Target, the quinol monooxygenase YgiN from Streptomycetaceae: MPLTVVARFEAGPGQEDRLRTELEAMIEPSVDEPGCLAYELYVDPNRPGRMAVVEEWTCRPAFERHAAGAYRRRVADLLAGPVTVQYLTES

Starting antibody Fv: VH: QVQLQQWGAGLLKPSETLSLTCAVYGGSLSNDWWSWIRQPPGKGLEWIGEIHVDGTANYNPSLKSRVTMSVDTSKNQFSLKVSSVTAADTAVYFCARRLSLYFHFDVWGKGTTVTVSS VL: QSVLTQPPSASGTPGQRVSISCSGSSSNIELSFVWWYQQLPGTAPKLLIFDDDERPSGVPDRFSGSKSGTSASLAISGLRSEDEADYYCAASDFSLNAVVFGTGTKVTVL

The predicted pose of the binder on its target:
């Protein structure tokens, strides 16, 4: 069952550009990961430290393996707080 | 430090509905996955499912037709129901937390023994 | 057992090394992080290893994990009497969209 996810990021003070650079650098490798169907980065133009990645994965474990590597291990030190993950479901 | 306290009826007859509740202390339900795992006497662990505070739930496919989980954010609690129980549902039931972005369960309840008699 | 297979028992004398295998498939161990639990009688499982080979704070470095292909392994070096317990591997299964546990291994210290 395909899964749509919105991951939300808030950069720590002074880390806005570093966070954006890291998330941008993840786009191509993430699209190539097993199970990735879509991977799109969005930046709030009024609040540039606030970013979101809208993602589509073939299954939840595929997303969670990606997120553990990319979000928990790689960018966590650049964030003001934990990544917020919203799982989207169709009714 | 997050701690889990669980309770529910321990003795059921076949066809009844198992109902267990787990309360979260020292933290809140938000942003993590709240899980139930069971262990039949003398046997291994079986994952039942998990629920997020937004109501999203994932269930073990072998149990999905009989399992419902819920959250009550006002009480900081989450619950398990298993309908149409049989002797095969006799087990110790644990609630547990899976932190967001982790695969493992890091905090466990002490377990509730549920016996389904004939 | 439905998904992850472990030997039912393993034994050693104090100071020896004991290894516990965990055999799975391309839909679980190969794709997932693997983690391990120790379970003493009458208690909830205690996490020993996560992310294939990481130890949580407070777990001695004589416990180590590894993964290769569709198999994982837990090693206990310098075996001690308090290591006598049941040990379970676990992973996510990408085809079932579920957590799967190993069949369990009873470690006996002789």
């Amino acid at each position: 069952m395909p899964l749509t996810v919105v991951a939300r990021f808030e950069a720590g003070p002074g880390q806005e550009d570093r966070l954006r650079t890291e998330l941008e650098a993840m786009i191509e490798p993430s699209v190539d990961e097993p199970g990735c169907l879509a991977y799109e980065l969005y930046v709030d133009p009024n609040r540039p430290g606030r970013m979101a990645v809208v993602e589509e994965w073939t299954c939840r474990p595929a997303f969670e393996r990606h997120a553990a590597g990319a979000y928990r291990r790689r960018v966590a030190d650049l964030l003001a707080g934990p990544v917020t993950v919203q799982y989207l479901t169709e009714s | 430090q997050v701690q889990l306290q669980q309770w529910g009826a321990g003795l059921l007859k076949p066809s009844e509905t198992l109902s267990l509740t787990c309360a979260v202390y020292g933290g809140s339900l938000s942003n993590d996955w709240w899980s139930w795992i069971r262990q039949p006497p003398g046997k291994g662990l079986e994952w039942i499912g998990e629920i997020h505070v937004d109501g999203t739930a994932n269930y073990n496919p072998s149990l999905k037709s009989r399992v419902t989980m819920s959250v009550d954010t006002s009480k900081n609690q989450f619950s398990l129901k298993v309908s149409s129980v049989t002797a095969a549902d006799t087990a110790v039931y644990f609630c547990a937390r899976r932190l967001s972005l982790y695969f493992h369960f890091d905090v466990w309840g002490k377990g509730t023994t549920v016996t389904v008699s004939s | 057992q439905s998904v992850l297979t472990q030997p039912p028992s393993a034994s050693g004398t104090p100071g020896q090394r004991v290894s516990i295998s965990c055999s799975g498939s391309s839909s679980n161990i190969e794709l997932s992080f693997v983690w391990w639990y120790q379970q003493l009688p009458g208690t909830a499982p205690k996490l020993l290893i996560f992310d294939d080979d990481e130890r949580p704070s407070g777990v001695p470095d004589r416990f180590s994990g590894s993964k290769s292909g569709t198999s994982a392994s837990l090693a206990i070096s310098g075996l001690r009497s308090e290591d006598e317990a049941d040990y379970y591997c676990a992973a996510s299964d990408f085809s079932l969209n579920a957590v799967v546990f190993g069949t369990g291994t009873k470690v006996t210290v002789l």

The site combined a helical stretch of the target, carrying Arg60, Glu64, Arg65 and Arg72, with a strand region from Val83 to Thr89. Antibody residues are marked HC (heavy chain) or LC (light chain) and numbered sequentially along each chain; unmarked residues are the target's. All structures and binding outcomes were computed rather than measured.

## Candidate 1: LC Phe94

Changing LC phenylalanine 94 to aspartate was predicted to boost binding, and this became the baseline. The ring had rested against Cys59, Pro61 and Ala62, and aspartate kept the first two contacts. An acid may suit this arginine-rich surface better.

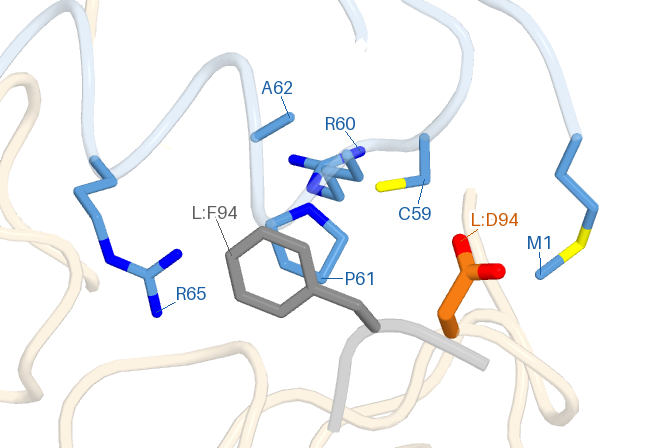
LC phenylalanine 94 (gray) to aspartate (orange), with target residues including Cys59, Pro61 and Arg65 in blue. Dashes in these pictures mark polar contacts in a single prediction; the text follows the consensus of the predictions, so the two can differ.

## Candidate 2: LC Leu31

With LC leucine 31 changed to glutamate, predicted affinity fell sharply, so leucine stayed. Its backbone had hydrogen-bonded to Arg65. The variant could not be placed reliably on the target, leaving the cause unclear.

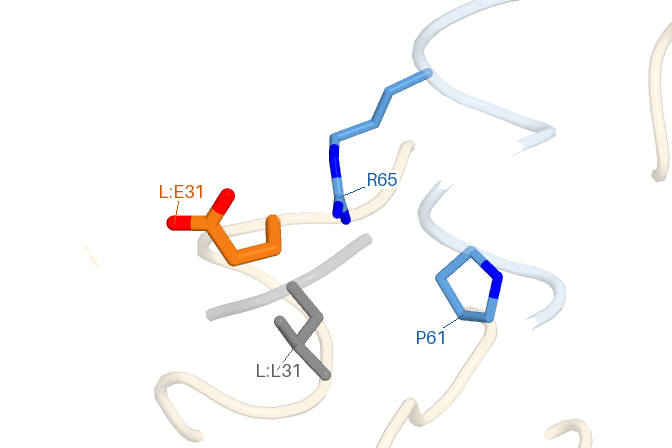
LC leucine 31 to glutamate, with Pro61 and Arg65.

## Candidate 3: LC Asp51

The substitution of LC aspartate 51 to serine was predicted to be tolerated, but was not kept. Salt bridges to Arg72 and Arg73 disappeared, as did the hydrogen bond from the HC Leu101 backbone to Arg72. The contacts do not explain why this cost so little.

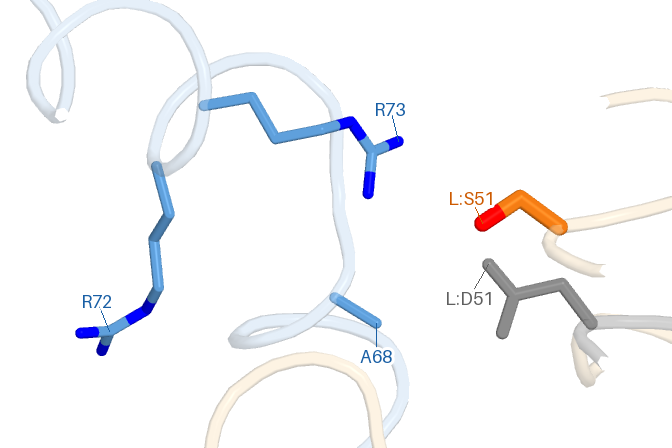
LC aspartate 51 to serine, with Ala68, Arg72 and Arg73.

## Candidate 4: HC Ser100

Predicted affinity rose on changing HC serine 100 to phenylalanine, which joined the baseline. Serine had made no stable contact, whereas the ring settled against Phe63, Val83 and Val85. HC Asn31 gained hydrogen bonds to the backbone of both valines and HC His52 reached Val85, though HC Leu101 left Val83. Covering this hydrophobic patch probably drove the gain.

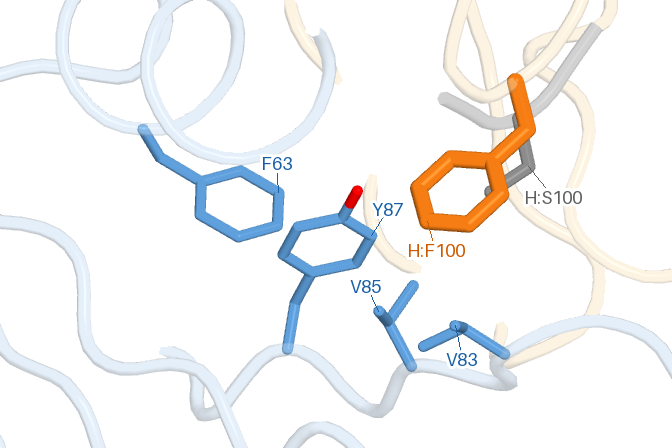
HC serine 100 to phenylalanine, with Phe63, Val83 and Val85.

## Candidate 5: LC Leu31

Changing LC leucine 31 to aspartate left predicted affinity about level, and the baseline stood. Both residues only grazed Arg65, while HC Leu101 lost contact with Tyr71. Negative charge alone therefore seems not to explain the glutamate result, although that arose on an earlier baseline.

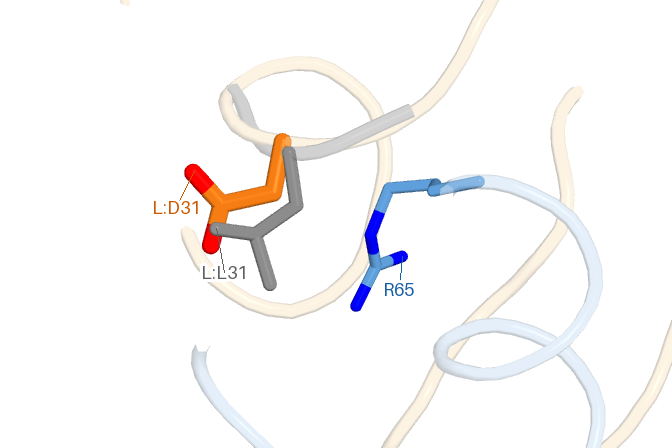
LC leucine 31 to aspartate, with Arg65.

## Candidate 6: HC Leu101

The substitution of HC leucine 101 to aspartate was predicted to diminish binding and was dropped. Aspartate still met Tyr71 and Arg72 and kept the backbone hydrogen bond to the latter, but lost Ala67. Neighbouring contacts also shifted, with HC Phe100 reaching Tyr71 and HC His52 leaving Val85. A partly nonpolar spot may suit a carboxylate poorly, even beside an arginine.

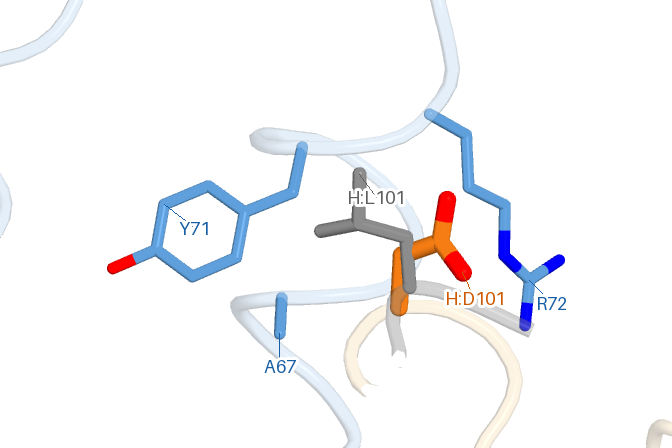
HC leucine 101 to aspartate, with Ala67, Tyr71 and Arg72.

## Candidate 7: HC Leu101

A candidate changing HC leucine 101 to isoleucine was predicted to bind worse, so leucine remained. Like aspartate, isoleucine held Tyr71 and Arg72 but lost Ala67. Since it is hydrophobic too, but branches nearer the backbone, leucine's shape and reach probably mattered.

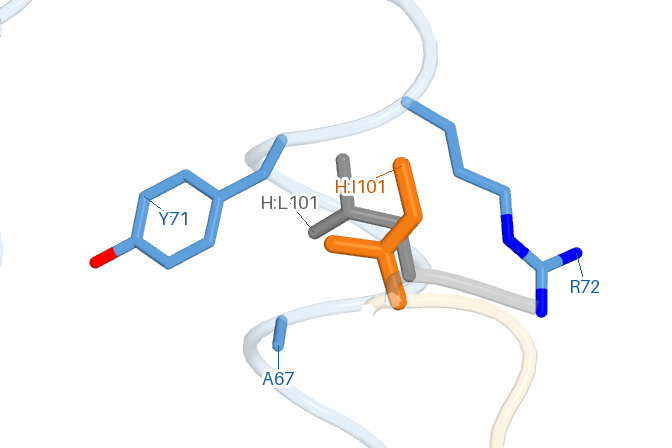
HC leucine 101 to isoleucine, with Ala67, Tyr71 and Arg72.

## Candidate 8: LC Leu31

Changing LC leucine 31 to tyrosine was predicted to be neutral and was not adopted. The ring brushed Arg65 as lightly as leucine had, suggesting that extra bulk found little to engage.

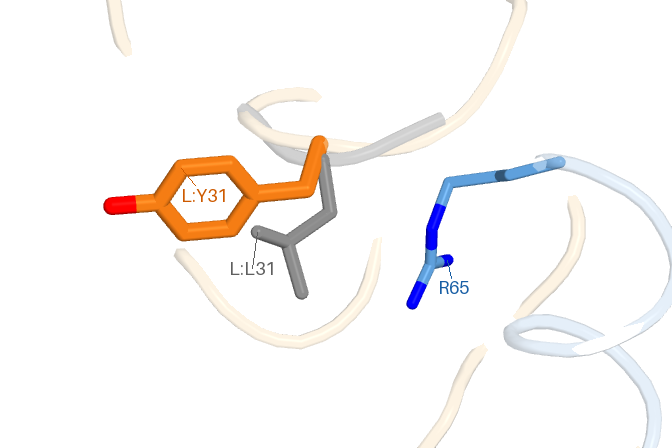
LC leucine 31 to tyrosine, with Arg65.

## Candidate 9: LC Ser32

The substitution of LC serine 32 to asparagine was predicted to be advantageous and entered the baseline. Serine had scarcely reached Arg65, while the longer amide hydrogen-bonded to it, a plausible source of the gain. Elsewhere, HC Trp33 gained a hydrogen bond to Glu64 and LC Phe33 lost contact with Ala68.

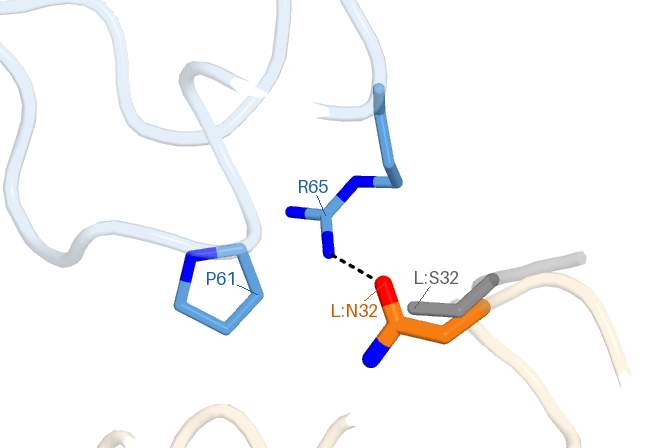
LC serine 32 to asparagine, with Pro61 and Arg65.

## Candidate 10: HC Glu50

Changing HC glutamate 50 to tryptophan was predicted to be severely damaging and was rejected. Glutamate had formed a salt bridge with Arg60 despite lying near the like-charged Glu64; tryptophan hardly met either. Hydrogen bonds from HC Asn31, HC Trp33 and HC Asp54 also vanished. New contacts through HC Phe103 and LC Asp51 apparently could not offset these losses.

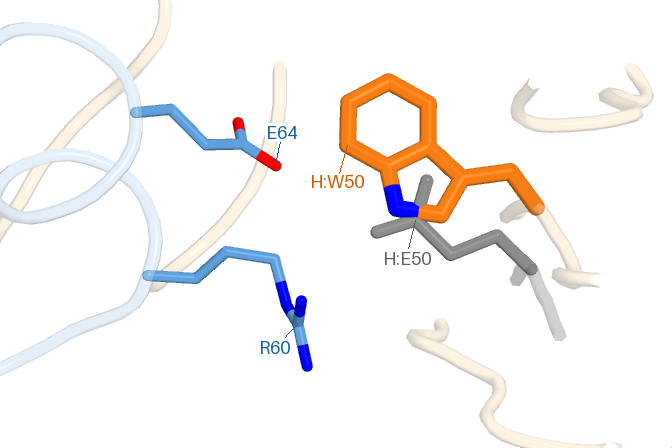
HC glutamate 50 to tryptophan, with Arg60 and Glu64.

## Candidate 11: HC Tyr102

When HC tyrosine 102 was changed to glutamate, predicted affinity fell, and tyrosine was retained. Glutamate still lay against Arg72 and added a salt bridge to it, while HC Phe103 gained Ala68, so the contacts do not explain the drop. Perhaps a ring against arginine was worth more than a charge pair that must shed water to form.

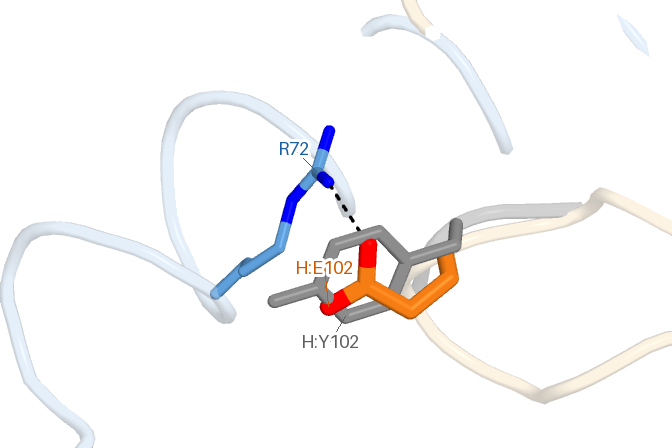
HC tyrosine 102 to glutamate, with Arg72.

## Candidate 12: HC Phe103

Changing HC phenylalanine 103 to glycine was predicted to be tolerated, without displacing the baseline. The ring's contacts with Glu64 and Ala67 went, as did that of HC Leu101 with Tyr71. A new hydrogen bond from LC Ser92 to Arg60 and closer contact between LC Leu31 and Arg65 may have compensated.

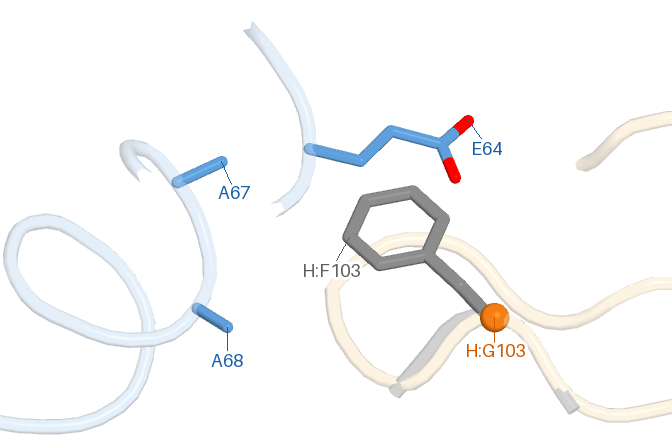
HC phenylalanine 103 to glycine, with Glu64, Ala67 and Ala68.

## Candidate 13: HC His52

With HC histidine 52 changed to tryptophan, the design was predicted to bind about equally well, and histidine stayed. Tryptophan kept Tyr87, leaned on Val85 and hydrogen-bonded to its backbone. HC Phe103 and LC Asp51 also gained contacts, while HC Leu101 lost Tyr71. A fuller interface thus brought no clear predicted benefit.

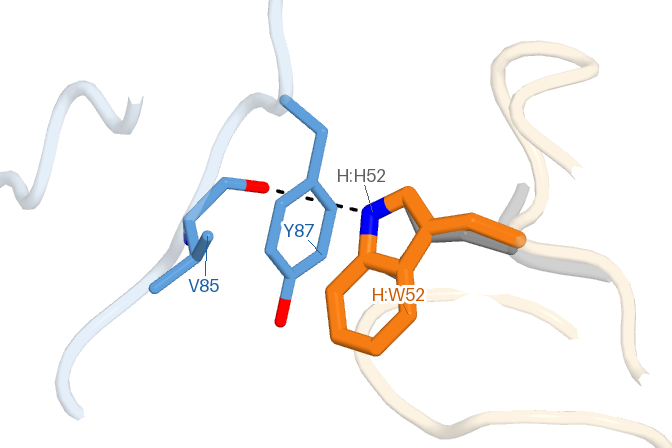
HC histidine 52 to tryptophan, with Val85 and Tyr87.

## Candidate 14: LC Asn97

The substitution of LC asparagine 97 to leucine was predicted to diminish binding greatly and was discarded. Asparagine had hydrogen-bonded to Arg60 through its own backbone and to the arginine's backbone. Leucine merely rested on Pro61, as LC Asp94 now did, and HC Trp33 lost its bond to Glu64. The similar-sized but nonpolar side chain probably could not sustain this polar network.

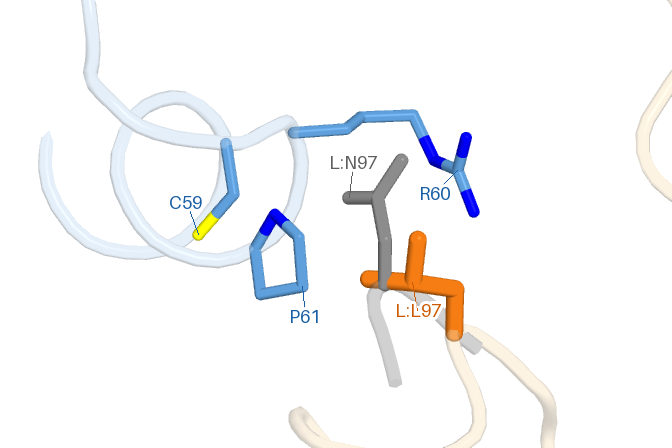
LC asparagine 97 to leucine, with Cys59, Arg60 and Pro61.

## Candidate 15: LC Glu30

Predicted affinity hardly moved on changing LC glutamate 30 to glycine, which was not carried forward. Neither residue made a lasting contact with the target.

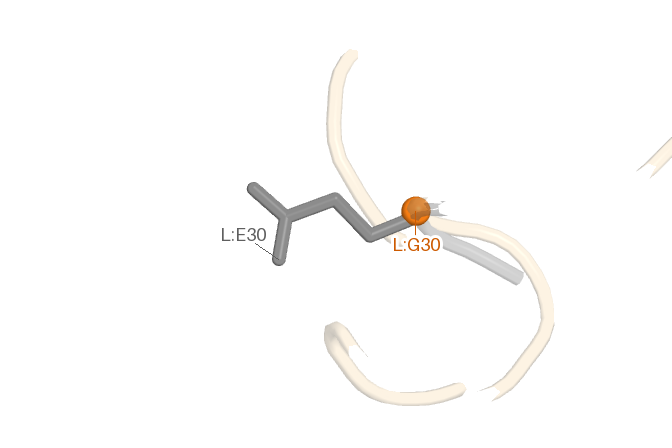
LC glutamate 30 to glycine, with no target residue near enough to draw.

## Candidate 16: HC His52

Changing HC histidine 52 to asparagine was predicted to make little difference, and the baseline held. Contact with Tyr87 faded, and hydrogen bonds from HC Asn31, HC Trp33 and HC Asp54 were lost, while HC Leu101, HC Phe103 and LC Asp51 gained contacts. The same bonds broke in candidate 10, which suggests that its penalty came from the missing salt bridge or tryptophan's bulk.

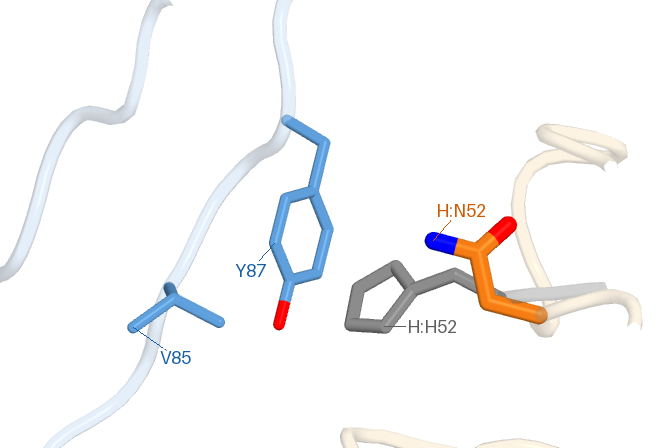
HC histidine 52 to asparagine, with Val85 and Tyr87.

## The resulting design

The best design was candidate 9: VH: QVQLQQWGAGLLKPSETLSLTCAVYGGSLSNDWWSWIRQPPGKGLEWIGEIHVDGTANYNPSLKSRVTMSVDTSKNQFSLKVSSVTAADTAVYFCARRLFLYFHFDVWGKGTTVTVSS VL: QSVLTQPPSASGTPGQRVSISCSGSSSNIELNFVWWYQQLPGTAPKLLIFDDDERPSGVPDRFSGSKSGTSASLAISGLRSEDEADYYCAASDDSLNAVVFGTGTKVTVL

It combined LC phenylalanine 94 to aspartate, HC serine 100 to phenylalanine and LC serine 32 to asparagine. It was predicted to bind far better than the start, with a confidently modelled interface.

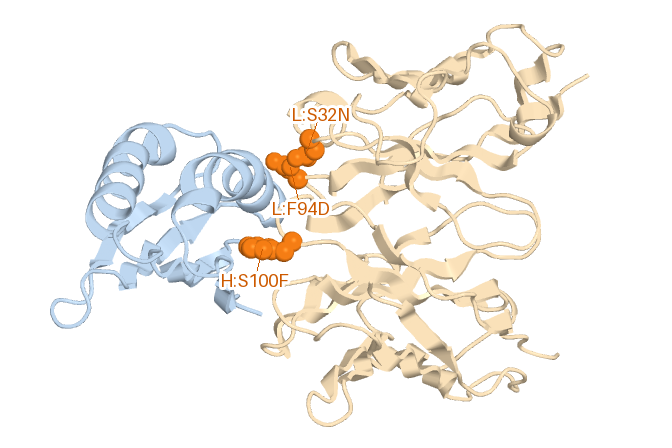
The final complex, with the target pale blue, the antibody pale orange and the substituted side chains as orange spheres.

## What the target wants

The predictions favored an aromatic ring at HC 100 to cover Phe63, Val83 and Val85, leucine at HC 101 to span Ala67, Tyr71 and Arg72, and tyrosine at HC 102 against Arg72. Around Arg60 they favored glutamate at HC 50 and asparagine at LC 97. Arg65 was best served by asparagine at LC 32 and aspartate at LC 94, which formed a salt bridge with it in the final model.

The substitutions tried at HC 52, HC 103, LC 30 and LC 51 made little predicted difference, and nothing tried at LC 31 improved on leucine. The predictions argued against bulky or nonpolar replacements at HC 50 and LC 97, glutamate at LC 31, isoleucine at HC 101, and acids at HC 101 or HC 102, even with Arg72 close by.